# Nanobody variants modeled against dCMP deaminase

The starting design is a 125-residue nanobody (VHH) that lies against a helix and the C-terminal strand of its target, dCMP deaminase. All structures here are models of the two proteins together, and all binding outcomes are predictions drawn from them, not measurements.

Target: MNILDKWDERYLSLAKEVSTWSKDPSTQVGAITVGRKKEVLSQGFNGFPRGIHDTDERYNHRETKYQFVVHAEMNAIYNATYSGTSLDGATLYVYGLPICSECAKGIIQVGIKRVVIEKSKELDNWNQSVELSQEMFIEAGVELVIKD

Starting nanobody: QVQLVESGGGVVQPGRSLRLSCAASGSISSRNTSGWYRQAPGKQRELVASITSSSEYINYADSVKGRFTISRDNSKNTMYLQMNSLKPEDTAVYYCYALGFERVAPNVYKLKEYWGQGTQVTVSS

Numbering is sequential along each chain, with no antibody scheme applied. The nanobody's CDR3 runs beside the target strand, where Asn107, Tyr109 and Leu111 form backbone hydrogen bonds with target Asp148, Ile146 and Leu144, respectively. Its Phe101 rests on target Trp126, Gln134, Leu144 and Ile146. In CDR2, Ser53 and Tyr57 meet Glu131 and Gln128 of the target helix.

Every change is in the nanobody, and each mutant is built from and compared with the running best.

## 1. Lys110Glu/Leu111Pro

In CDR3, Lys110 forms a salt bridge with target Glu143, while Leu111 lies against target Gln134, Ile138 and Leu144. The mutant ranks far lower and is dropped. It cannot be placed reliably on the target, so its contacts are unknown. Glutamate would face a like charge, and proline lacks the backbone NH used in strand pairing; either could be responsible.

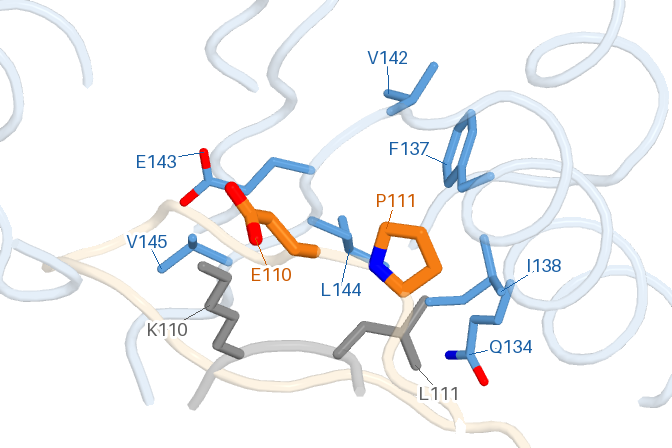
Lys110Glu/Leu111Pro, overlaid on the earlier design's pose near target Ile138, Glu143 and Leu144, with old side chains gray, new ones orange and target residues blue. These views use one predicted model apiece and draw its polar contacts as dashes; a bond that most other predictions lack is treated as absent in the text.

## 2. Arg31Gln/Glu113Arg

Arg31 in CDR1 rests on target Trp126, close to the similarly charged target Lys119. Glu113 in CDR3 contacts target Ile138. This mutant outperforms the start in silico and becomes the running best.

Gln31 only grazes target Glu131, and Arg113 keeps the Ile138 contact. The nanobody's Thr33 gains a backbone hydrogen bond to Glu131, while Phe101 loses contact with target Trp126. Relief of charge repulsion, near Lys119 or along the acidic helix, is a plausible reason.

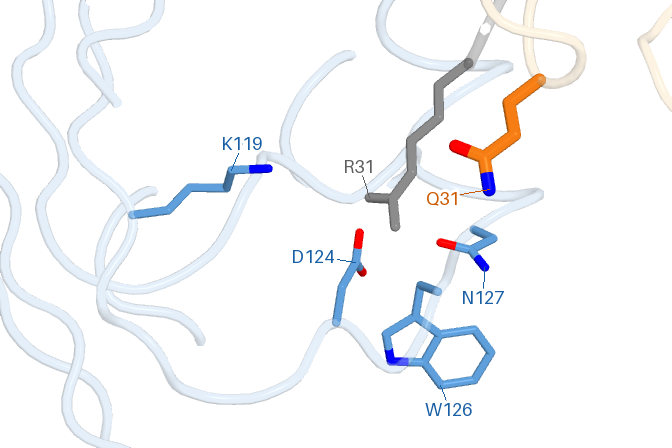
Arg31Gln beside target Lys119 and Trp126.

## 3. Tyr109Phe/Arg113Leu

Tyr109 pairs with the backbone of target Ile146 and leans on target Asp148; Arg113 touches target Ile138. The pair is predicted to be harmless but no help, and is not kept. Both replacements preserve these contacts, suggesting that neither the hydroxyl nor the positive charge is essential here.

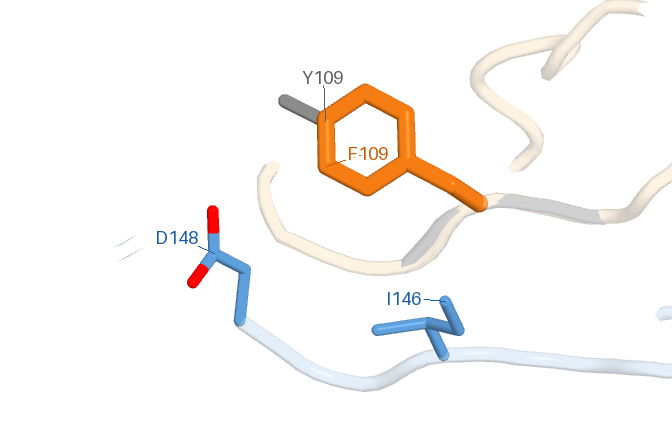
Tyr109Phe beside target Ile146 and Asp148.

## 4. Asn32Thr/Leu99Asn

Asn32 in CDR1 brushes target Glu131 and Gln134, and Leu99 in CDR3 sits against target Gln134, Glu135 and Ile138. The mutant is expected to be a stronger binder and takes over as the running best.

Asn99 hydrogen-bonds to Glu135 while still touching Ile138, whereas Thr32 remains peripheral. Elsewhere, Thr33 settles against Glu131, and Thr52 gains packing and a hydrogen bond with target Gln128. An amide probably suits the neighboring carboxylate better than leucine does, although the two changes are not separated.

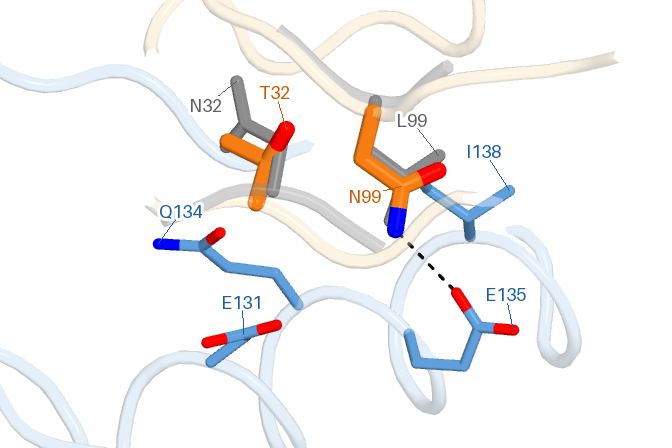
Asn32Thr/Leu99Asn beside target Glu131, Gln134, Glu135 and Ile138.

## 5. Tyr97Asn/Asn99His

In the running best, Tyr97 and Asn99 of CDR3 both hydrogen-bond to target Glu135. Replacing them is expected to reduce affinity, so the mutant is set aside. Asn97 makes no lasting target contact, and His99 touches target Glu135 and Ile138 without a hydrogen bond. The new contacts of Thr33 and Thr52 also disappear. Leaving Glu135 without these donors is a likely cause.

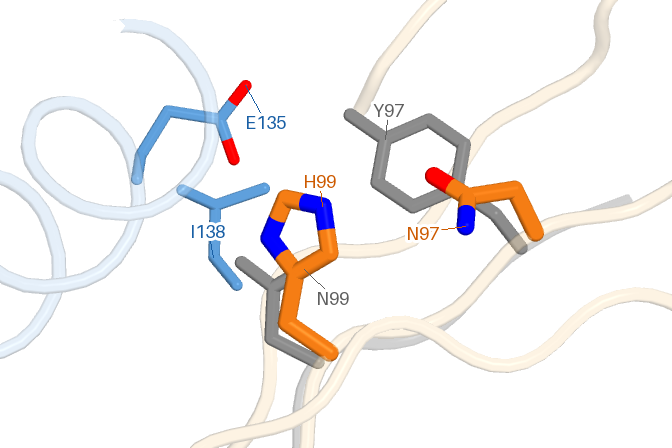
Tyr97Asn/Asn99His beside target Glu135 and Ile138.

## 6. Gln31Asn/Asn107Lys

Gln31 now skims target Trp126 and Glu131, and Asn107 bonds to target Asp148 through the backbone. The mutant ranks about level with the running best, which stays. Asn31 remains marginal, and Thr33 no longer packs against Glu131. Lys107 keeps the backbone bond and lies against Asp148, but forms no salt bridge despite the opposite charges.

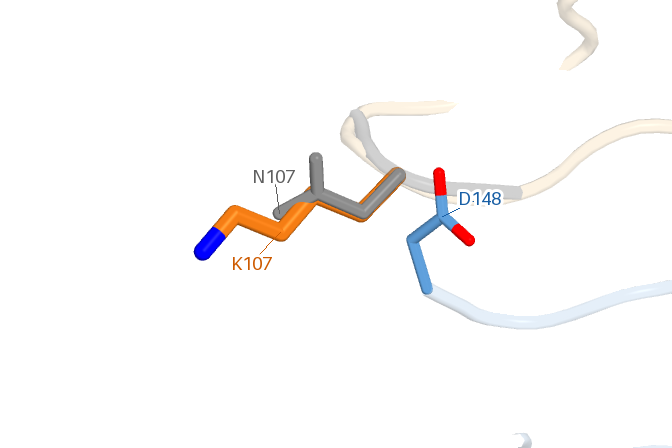
Asn107Lys beside target Asp148.

## 7. Glu56Ser/Asn107Gly

Glu56 in CDR2 hydrogen-bonds to target Gln128, and Asn107 holds the backbone of target Asp148. Predicted affinity is essentially unchanged, and neither change is adopted. Ser56 and Gly107 each retain the corresponding bond. Thr52 loses its Gln128 contacts and Thr33 its packing on target Glu131, so these appear dispensable.

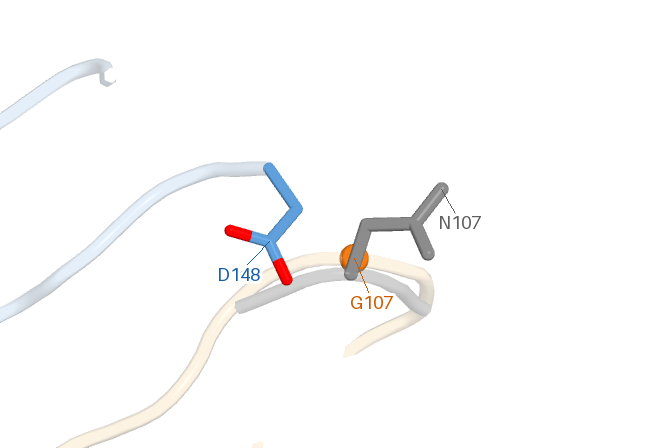
Asn107Gly beside target Asp148.

## 8. Gln31Ile/Glu56Ser

Gln31 lightly touches target Trp126 and Glu131, while Glu56 bonds to target Gln128. This combination underperforms in silico and is discarded.

Ile31 has no stable target contact, and Ser56 now only brushes Gln128. Thr32 gains a hydrogen bond to target Gln134, while Thr33 and Thr52 lose the same contacts as in mutant 7. Since Ser56 is tolerated there, suspicion falls on Ile31 or on the combination.

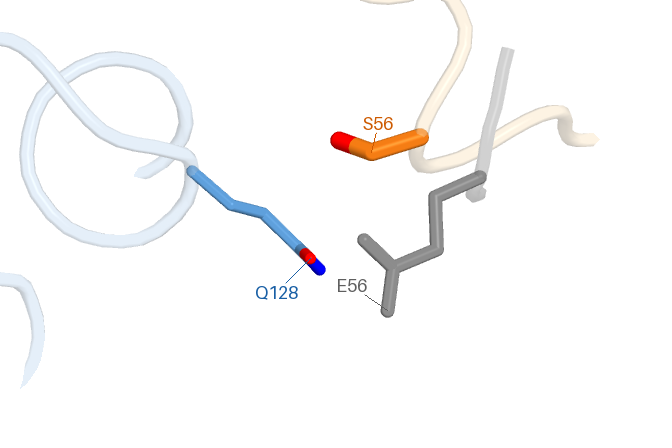
Glu56Ser beside target Gln128.

## 9. Asn99Leu/Val108Thr

Asn99 bonds to target Glu135, and Val108 in CDR3 rests on target Leu4. The changes are predicted to be harmful and are not retained.

Leu99 packs along the helix without a hydrogen bond. Glu135 also loses its bond to Tyr97 and a salt bridge that Arg113 makes in the running best. Thr108 still touches Leu4, but brings a hydroxyl to a nonpolar contact. Either effect could contribute.

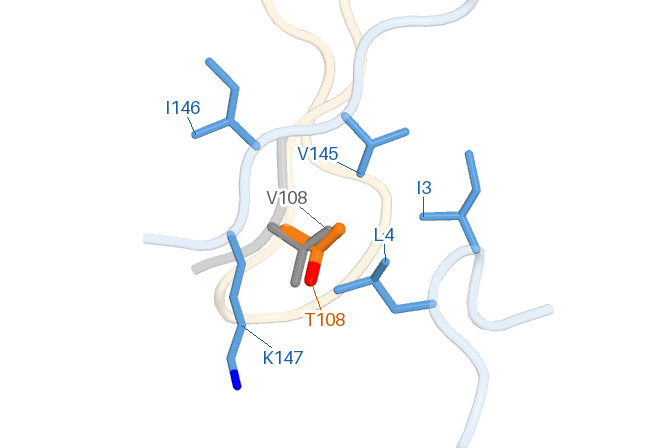
Val108Thr among target Ile3, Leu4, Val145, Ile146 and Lys147.

## 10. Asn107Gly/Lys112Arg

Asn107 pairs with target Asp148, and Lys112 in CDR3 just reaches target Ile138. The ranking hardly moves, and the running best stands. Gly107 keeps the backbone bond and Arg112 stays marginal, again suggesting that position 107 needs no side chain.

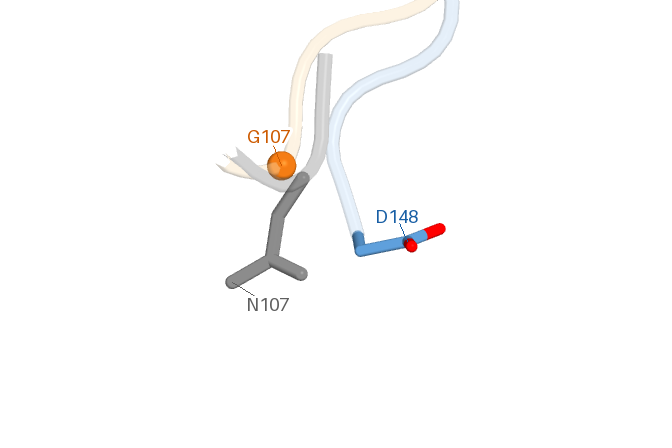
Asn107Gly next to Asp148 of the target.

## 11. Thr32Asn/Asn99Val

Thr32 grazes target Glu131, while Asn99 engages target Glu135 and Ile138. The mutant is expected to be a weaker binder and is not carried forward.

Asn32 is similarly peripheral. Val99 touches target Gln134 and Ile138 but cannot donate a side-chain hydrogen bond to Glu135, which may explain the decline. Thr33 loses its backbone bond and packing with Glu131, and Thr52 its bond to target Gln128.

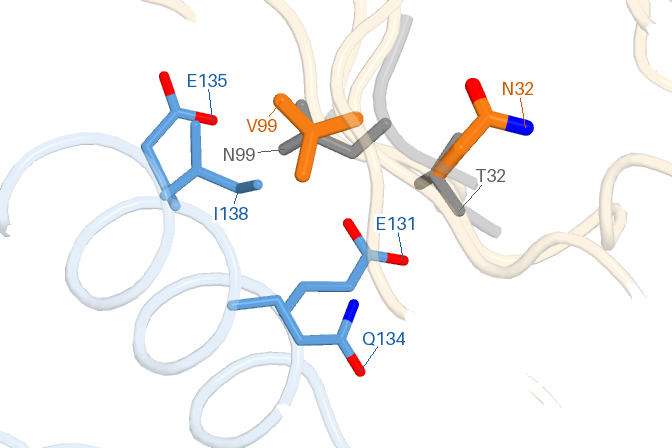
Thr32Asn/Asn99Val beside target Glu131, Gln134, Glu135 and Ile138.

## 12. Lys110Leu/Leu111Arg

Lys110 pairs with the charge of target Glu143, and Leu111 nestles against target Gln134, Ile138 and Leu144. The mutant underperforms by a wide margin in silico and is dropped.

Leu110 touches target Ile3 and Glu143, with no salt bridge. Arg111 keeps the strand pairing and bonds to the backbone of target Val142, but sits among target Phe137, Ile138 and Leu144. A charge in this hydrophobic patch, together with the lost ion pair, probably outweighs the added contacts.

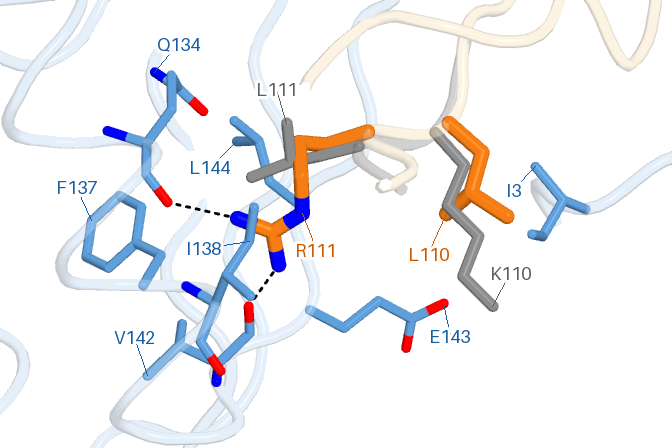
Lys110Leu/Leu111Arg beside target Ile3, Phe137, Ile138, Glu143 and Leu144.

## 13. Thr32Asp/Asn107Ser

Thr32 lies at the edge of target Glu131, and Asn107 bonds to the backbone of target Asp148. The pair is predicted to be neutral and is not kept. Asp32 gains a hydrogen bond to target Gln134 but approaches the negative Glu131, effects that may cancel. Ser107 preserves the backbone bond.

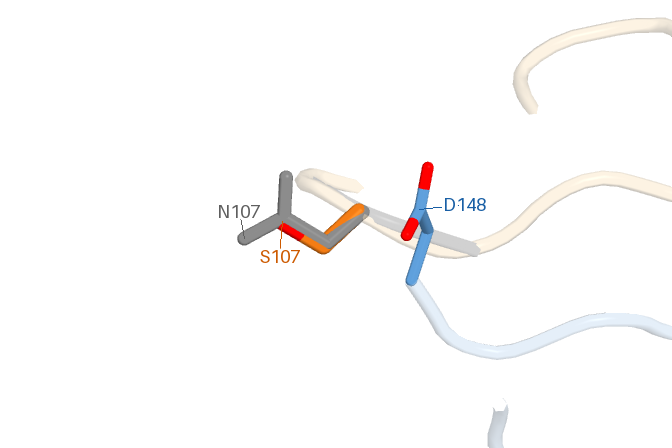
Asn107Ser beside target Asp148.

## 14. Asn99His/Asn107Ile

Asn99 bonds to the side chain of target Glu135, and Asn107 to the backbone of target Asp148. This mutant ranks lower, leaving the running best in place.

Ile107 keeps its backbone bond and adds contact with target Lys147. His99 again touches Glu135 without bonding, and Tyr97 loses its bond there too. Given the tolerance of position 107, His99 is the likelier cause.

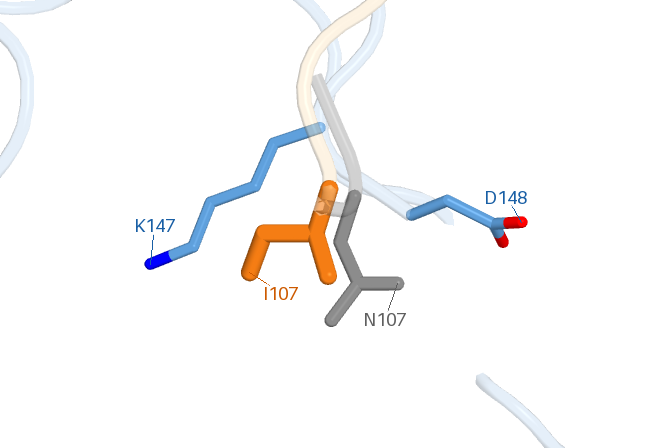
Asn107Ile beside target Lys147 and Asp148.

## 15. Val108Ala/Leu111Met

Val108 contacts target Leu4, and Leu111 covers target Gln134, Ile138 and Leu144. These changes are expected to reduce affinity and are not adopted.

Ala108 still touches Leu4, Met111 additionally reaches target Phe137, and the nanobody's Arg103 gains a salt bridge with target Asp148. Thr33 loses its packing on target Glu131. These contacts do not explain the decline, though smaller alanine and more flexible methionine may fit less snugly.

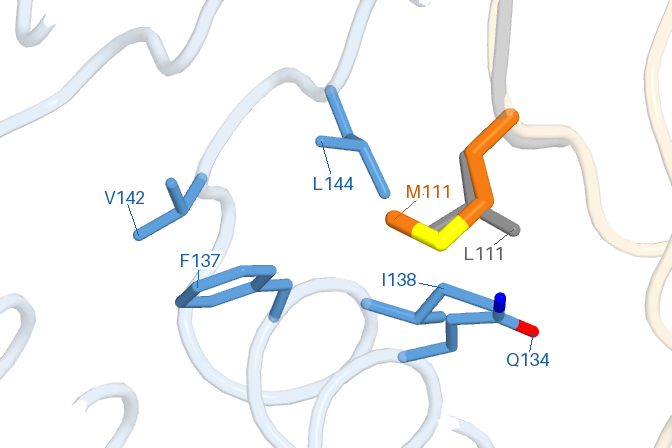
Leu111Met beside target Gln134, Phe137, Ile138 and Leu144.

## The final design and what the predictions favor

The best design is mutant 4, carrying Arg31Gln/Asn32Thr/Leu99Asn/Glu113Arg. It ranks far higher than the start, and its interface is modeled with confidence.

Final nanobody: QVQLVESGGGVVQPGRSLRLSCAASGSISSQTTSGWYRQAPGKQRELVASITSSSEYINYADSVKGRFTISRDNSKNTMYLQMNSLKPEDTAVYYCYANGFERVAPNVYKLKRYWGQGTQVTVSS

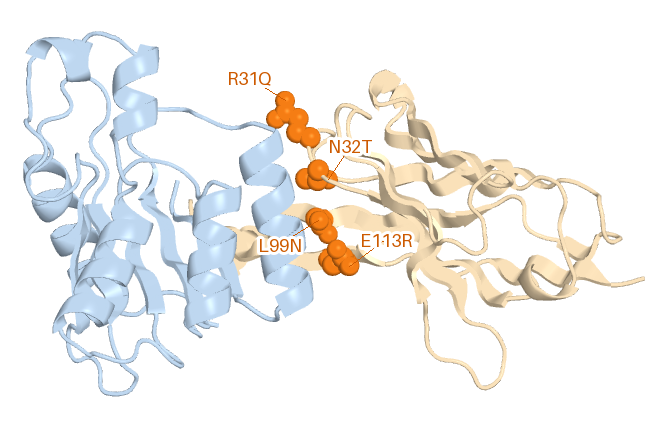
The final complex, with the target pale blue, the nanobody pale orange and side chains that differ from the start as orange spheres.

The predictions favor a CDR3 that pairs its backbone with target Leu144, Ile146 and Asp148, with Lys110 opposite target Glu143, Leu111 in the hydrophobic patch and Val108 on target Leu4. Phe101 adds aromatic packing, though it is never varied.

Along the target helix, they favor polar partners: Tyr97 and Asn99 for Glu135, and Thr33 and the CDR2 hydroxyl groups for Glu131 and Gln128. Arg113 adds a salt bridge to Glu135, although leucine is tolerated there in an earlier design. Position 107 accepts varied side chains, position 109 accepts phenylalanine, and small or midsized polar residues suit positions 31 and 32.

Because changes come in pairs, the cautions are inferences. The predictions argue against histidine or aliphatic residues at 99, a smaller or polar residue at 108, and, most strongly, losing Lys110 while placing proline or a charge at 111.